# Substitutions in a minibinder against a LysR-family regulator

The target is a LysR-family transcriptional regulator from Enterobacterales.

Target sequence: MSKDKAITLESLRVMDAIDRRGSFAAAADELNRVPSALSYTMQKLEEDLDVVLFDRSGHRTKFTNVGRMLLERGRILLEAADKLTSDAEALARGLGATYYDCV

Starting binder sequence: SPEEVYSQIDDLFNGYLSGAQELLEEILREEYEAKGYAEEEIEKYIQEGLEELEEDFNEIHDNFMIKLKAKFRELEEAAAANN

All structures and outcomes here come from computation, and no affinity has been measured.

## Both helices of the binder

Is valine in place of the binder's Gln8, with histidine in place of Phe64, a predicted gain or loss for binding?

Prediction: Seemingly a large loss, so the starting design remains the incumbent. Gln8 rests against target Leu95, whereas valine only grazes target Leu91. His64 keeps phenylalanine's contacts with target Ala88 and Glu89 and adds Thr85. Either substitution could be responsible.

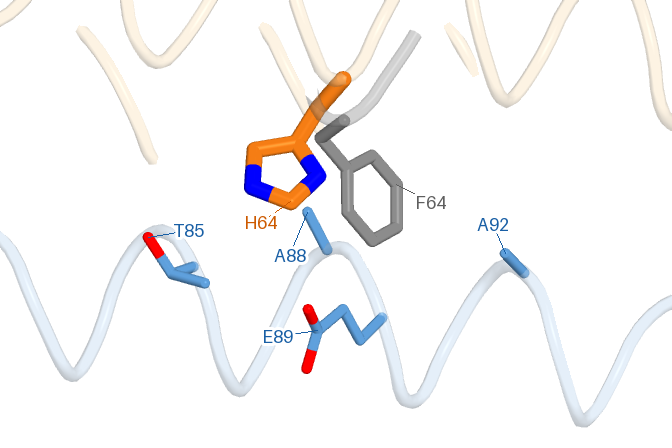
Histidine (new, orange) in place of Phe64 (old, gray), with target Thr85, Ala88 and Glu89 (blue). These views use one predicted model apiece and draw its polar contacts as dashes; some don't hold up in repeat predictions, and the text doesn't count them.

How does glycine in place of Tyr32, with methionine in place of Leu68, compare with the incumbent?

Prediction: It probably does far worse. Tyr32 hydrogen-bonds to the backbone of target Asp48 and touches target Leu49, while Leu68 covers target Ala92. The variant cannot be placed reliably on the target. Glycine removes the ring and tends to loosen helices, but methionine may share the blame.

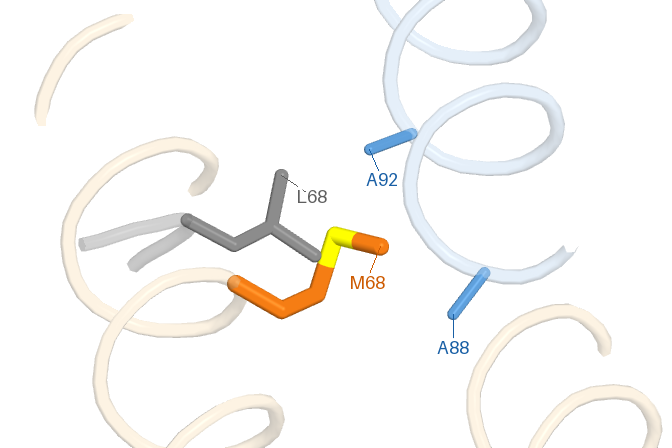
Methionine in place of Leu68, with target Ala88 and Ala92.

## Around target Met69 and the target's N-terminal segment

Does isoleucine in place of Glu31 enhance predicted affinity?

Prediction: Yes, greatly, and this variant becomes the incumbent. Glutamate only brushes target Val51 and Val66, while isoleucine settles against target Met69. A hydrocarbon side chain probably suits this nonpolar patch better than a charge that is costly to strip of water. Binder Lys35 also gains a salt bridge to target Asp50.

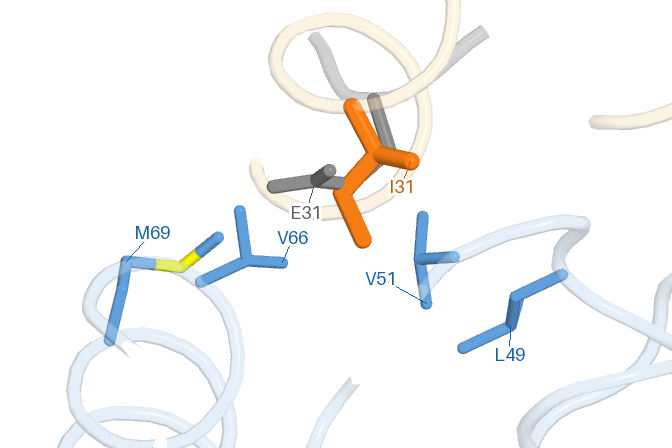
Isoleucine in place of Glu31, with target Val51, Val66 and Met69.

With glutamine in place of Ile27, is the binder expected to become less sticky?

Prediction: Yes, less sticky. Glutamine keeps isoleucine's contact with target Arg73 and also reaches target Leu70. Its polar amide is probably a poorer match for these largely nonpolar surroundings, despite the extra contact.

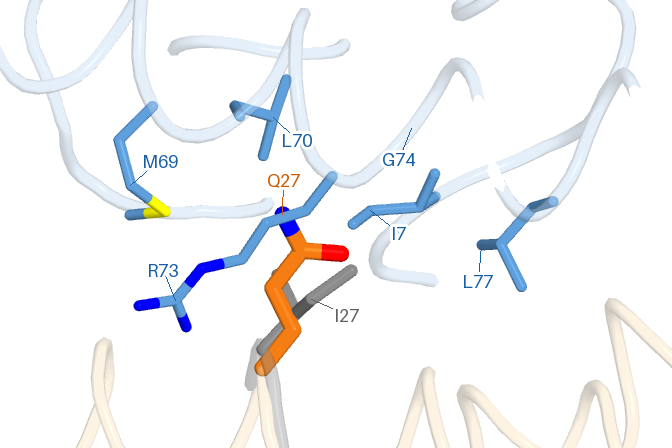
Glutamine in place of Ile27, with target Met69, Leu70 and Arg73.

Should binding gain or lose from arginine in place of Tyr45 and glutamine in place of Glu52?

Prediction: Seemingly a gain, and both join Ile31 in the incumbent. Tyr45 leans on target Lys5, whereas arginine hydrogen-bonds to the backbone of target Asp48. Position 52 shifts from target Ala6 to Lys5 and Thr8. The new hydrogen bond may help, though neither substitution is tested alone.

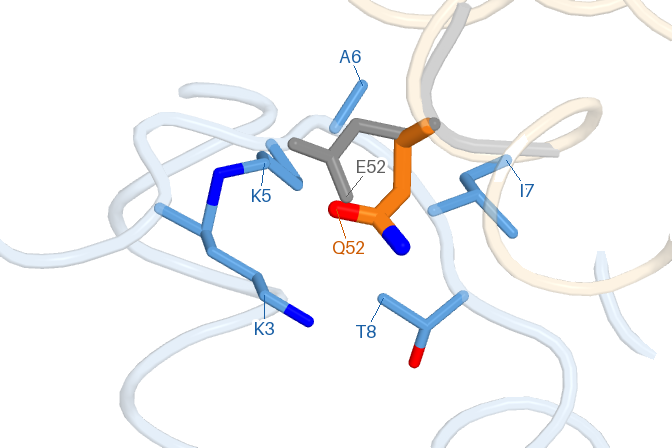
Glutamine in place of Glu52, with target Lys5, Ala6 and Thr8.

## Along the target helix from Arg73 to Leu95

How does valine in place of Leu23 measure up to the incumbent?

Prediction: It probably matches it, and is not kept. Both side chains meet target Ile76 and Leu77, so a smaller nonpolar residue appears sufficient.

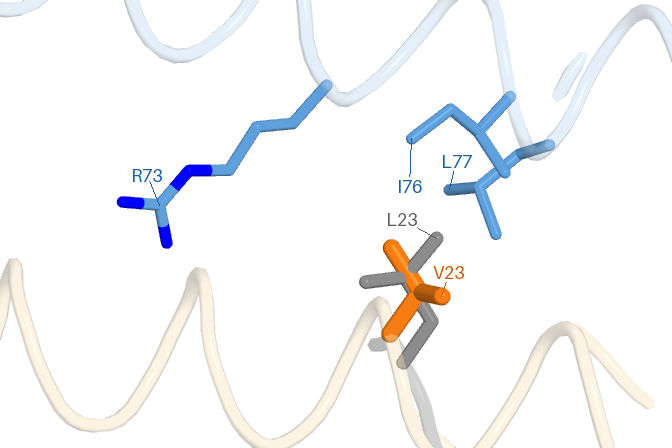
Valine in place of Leu23, with target Arg73, Ile76 and Leu77.

Does aspartate in place of Phe72 raise modelled affinity?

Prediction: No, it is comparable, and Phe72 stays. Phenylalanine touches target Gly96 and makes a backbone hydrogen bond to target Tyr100. Aspartate has no lasting contact, suggesting that those interactions contribute little.

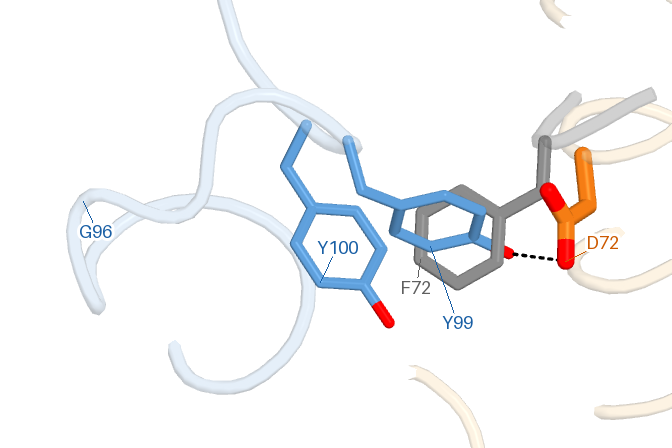
Aspartate in place of Phe72, with target Gly96, Tyr99 and Tyr100.

Is the predicted grip weaker with glutamate in place of Leu28 and proline in place of Phe64?

Prediction: Yes, weaker. Glu28 still meets target Ile7, but sets a charge beside a nonpolar side chain. Pro64 retains target Ala88, loses Glu89 and may distort the binder's second helix. The two effects cannot be separated.

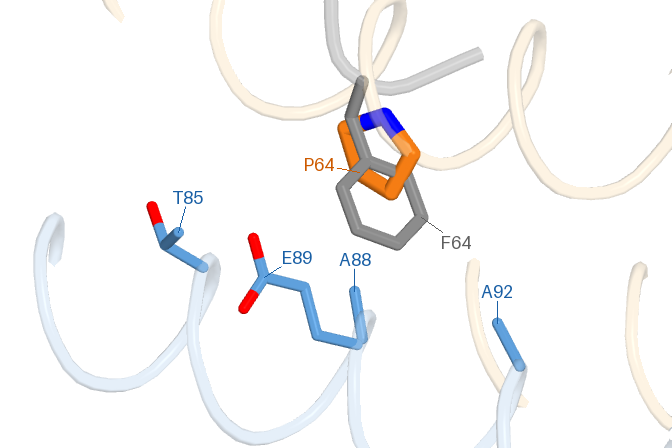
Proline in place of Phe64, with target Ala88 and Glu89.

Is methionine in place of Leu12, with leucine in place of Phe57, a computed gain or loss?

Prediction: Seemingly a large loss. Met12 preserves contacts with target Leu84, Asp87 and Ala88. Phe57 spans target Leu9, Ala81 and Leu84, but the smaller leucine holds none of them steadily. Binder Tyr16 also loses its hydrogen bond to target Asp87. The missing ring is a plausible cause, though not an isolated one.

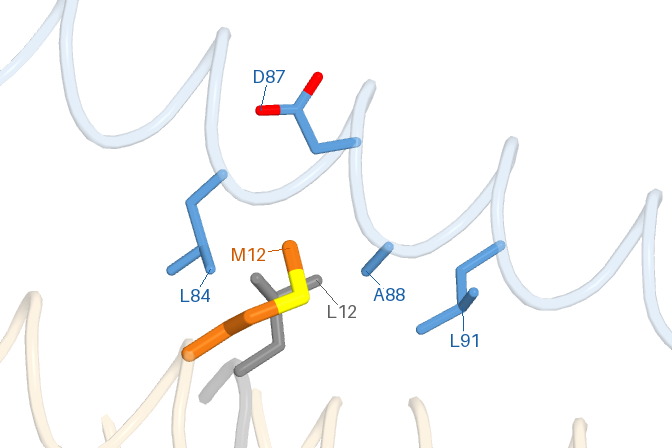
Methionine in place of Leu12, with target Leu84, Asp87 and Ala88.

How does the binder fare with lysine in place of Glu30 and aspartate in place of Phe64?

Prediction: It probably equals the incumbent, which stays. A salt bridge to target Arg73 gives way to two neighboring positive charges. Asp64 keeps target Ala88, loses Glu89 and hydrogen-bonds to target Thr85. These changes may cancel, or each may matter little.

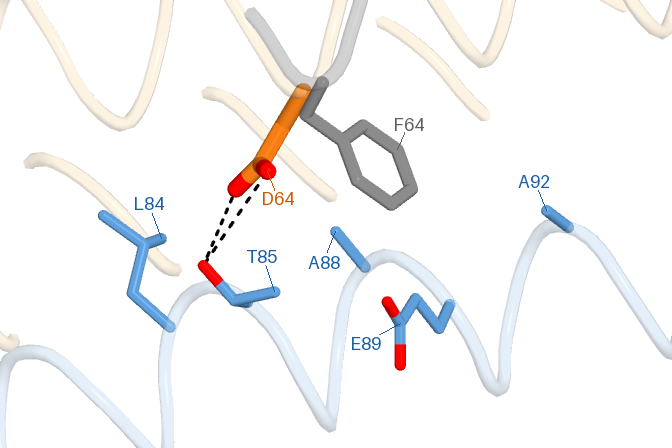
Aspartate in place of Phe64, with target Thr85, Ala88 and Glu89.

Do lysine in place of Phe13 and tryptophan in place of Phe72 enhance expected affinity?

Prediction: Yes, and both are carried forward. Lysine lies against target Leu84 as phenylalanine does, presumably through its hydrocarbon stem. Position 72 trades target Gly96 and Tyr100 for Leu95, which may offer a large ring a better nonpolar surface. The credit belongs to the pair.

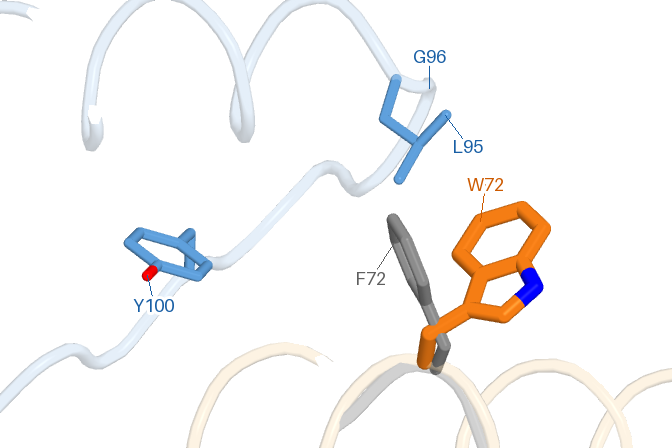
Tryptophan in place of Phe72, with target Leu95, Gly96 and Tyr100.

## The binder's first helix

With proline in place of Leu24, is the binder predicted to be less sticky?

Prediction: Yes, less sticky. Leucine bridges target Ile7 and Leu77, while proline reaches only Leu77. Proline also lacks the backbone hydrogen that a helix needs for bonding, so both packing and shape may suffer.

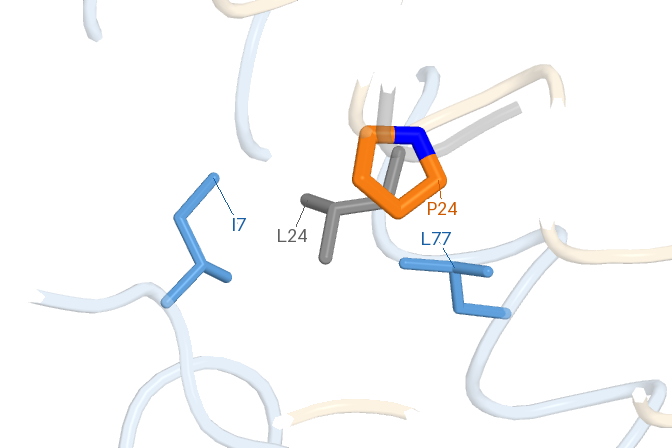
Proline in place of Leu24, with target Ile7 and Leu77.

Do isoleucine in place of Val5 and valine in place of Leu23 bring a modelled gain or loss?

Prediction: Seemingly neither, and the incumbent stands. Position 5 keeps target Leu91 and Leu95. Position 23 lets go of target Arg73 but retains Ile76 and Leu77, so the nonpolar packing looks largely preserved.

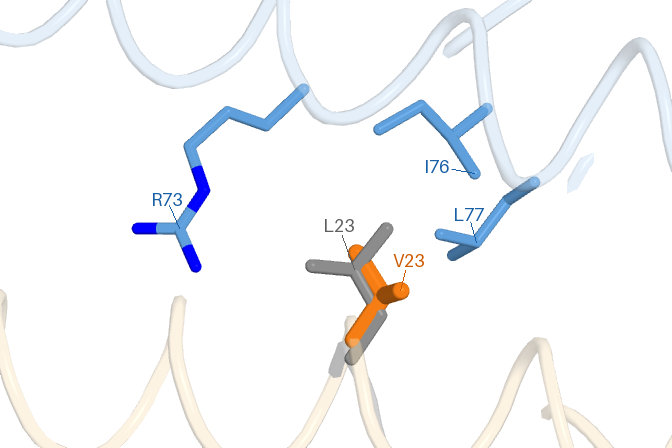
Valine in place of Leu23, with target Arg73, Ile76 and Leu77.

How does tryptophan in place of Tyr16 compare with the incumbent?

Prediction: It probably performs about equally, so tyrosine remains. Both residues lie across target Ala80, Lys83 and Leu84 and hydrogen-bond to target Asp87. Either ring with its hydrogen-bond donor appears to serve.

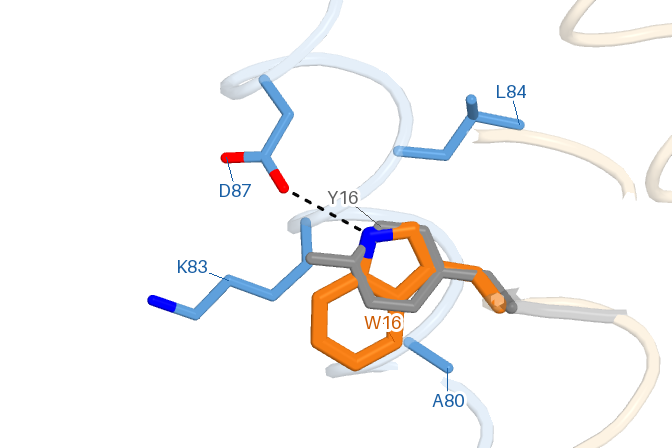
Tryptophan in place of Tyr16, with target Ala80, Lys83, Leu84 and Asp87.

Does tryptophan in place of Lys13, with aspartate in place of Tyr16, improve predicted affinity?

Prediction: No, it falls sharply. Position 13 still touches target Leu84. Asp16 keeps only that same leucine, giving up target Ala80, Lys83 and the hydrogen bond to Asp87. Losing the ring and bringing two acids near each other could explain the drop, although Trp13 may contribute.

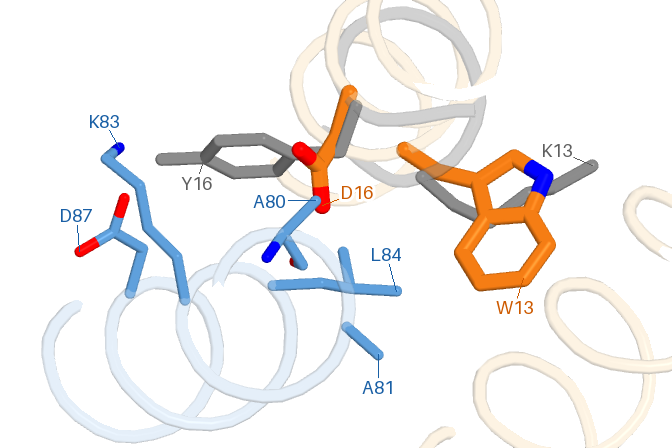
Aspartate in place of Tyr16 and tryptophan in place of Lys13, with target Lys83, Leu84 and Asp87.

## Around target Ala88 and target Ile7 to Leu9

With tyrosine in place of Phe64, is the binder expected to hold less tightly?

Prediction: No, about as tightly, and Phe64 is retained. Both rings sit on target Ala88 and Glu89, and the added hydroxyl finds no evident partner.

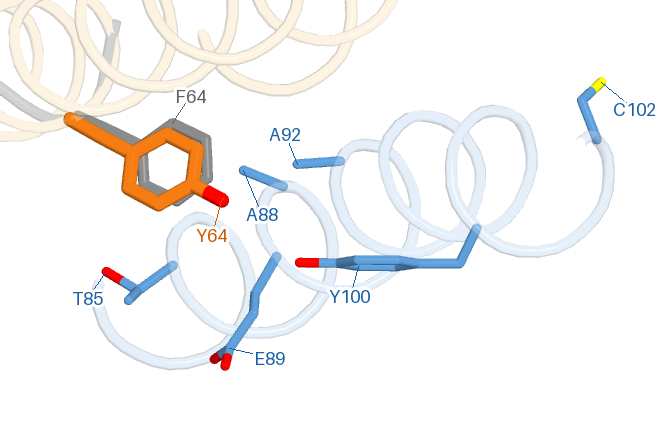
Tyrosine in place of Phe64, with target Ala88, Glu89 and Ala92.

Is methionine in place of Gln8, with glutamate in place of Asp56, a predicted gain or loss?

Prediction: Seemingly a wash, so neither is adopted. Position 8 still touches target Leu91. The longer acid adds target Thr8 and preserves both the packing on target Leu9 and the hydrogen bond to its backbone.

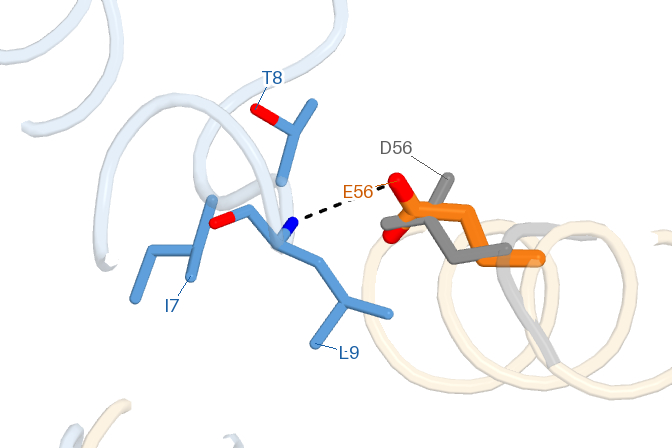
Glutamate in place of Asp56, with target Ile7, Thr8 and Leu9.

How does isoleucine in place of Leu28 stand against the incumbent?

Prediction: It probably draws level, and leucine stays. Isoleucine has no steady hold on target Ile7, and binder Leu24 loses that contact too. The contacts do not clearly explain why this costs so little.

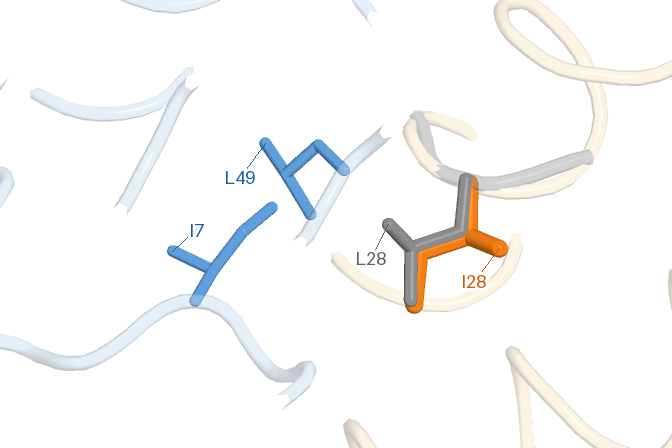
Isoleucine in place of Leu28, with target Ile7 and Leu49.

## The whole interface

The best design carries Ile31, Arg45, Gln52, Lys13 and Trp72. It is predicted to bind far better than the start, through a confidently modelled interface.

Final binder sequence: SPEEVYSQIDDLKNGYLSGAQELLEEILREIYEAKGYAEEEIEKRIQEGLEQLEEDFNEIHDNFMIKLKAKWRELEEAAAANN

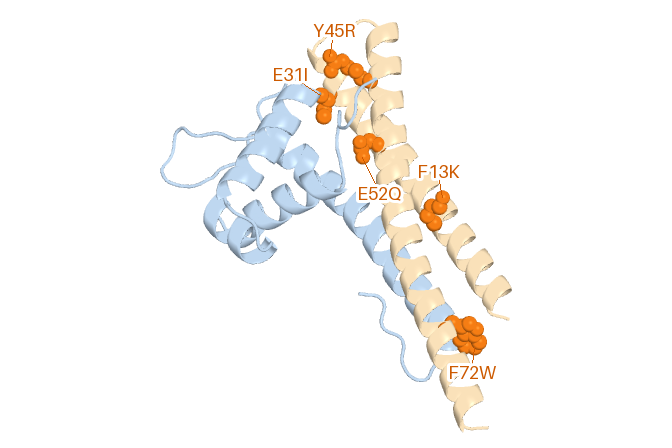
The final complex, with the target pale blue, the binder pale orange and the side chains that differ from the start as orange spheres.

The predictions favor nonpolar side chains at binder positions 27 and 31, facing the region around target Met69, with Ile31 the clearest single gain. They also favor leucine or valine at 23, leucine at 24, and an aromatic hydrogen-bond donor at 16 for target Asp87. Either acid at 56 can engage the backbone of target Leu9. Binder Arg45 with Gln52, and Lys13 with Trp72, are supported as pairs, and the case for keeping the rings of Tyr32 and Phe57 likewise rests on paired substitutions.

The predictions disfavor glutamate at 31, glutamine at 27 and proline within the contacting helices. Less certainly, they warn against trading the rings at 16, 32 and 57 for smaller side chains.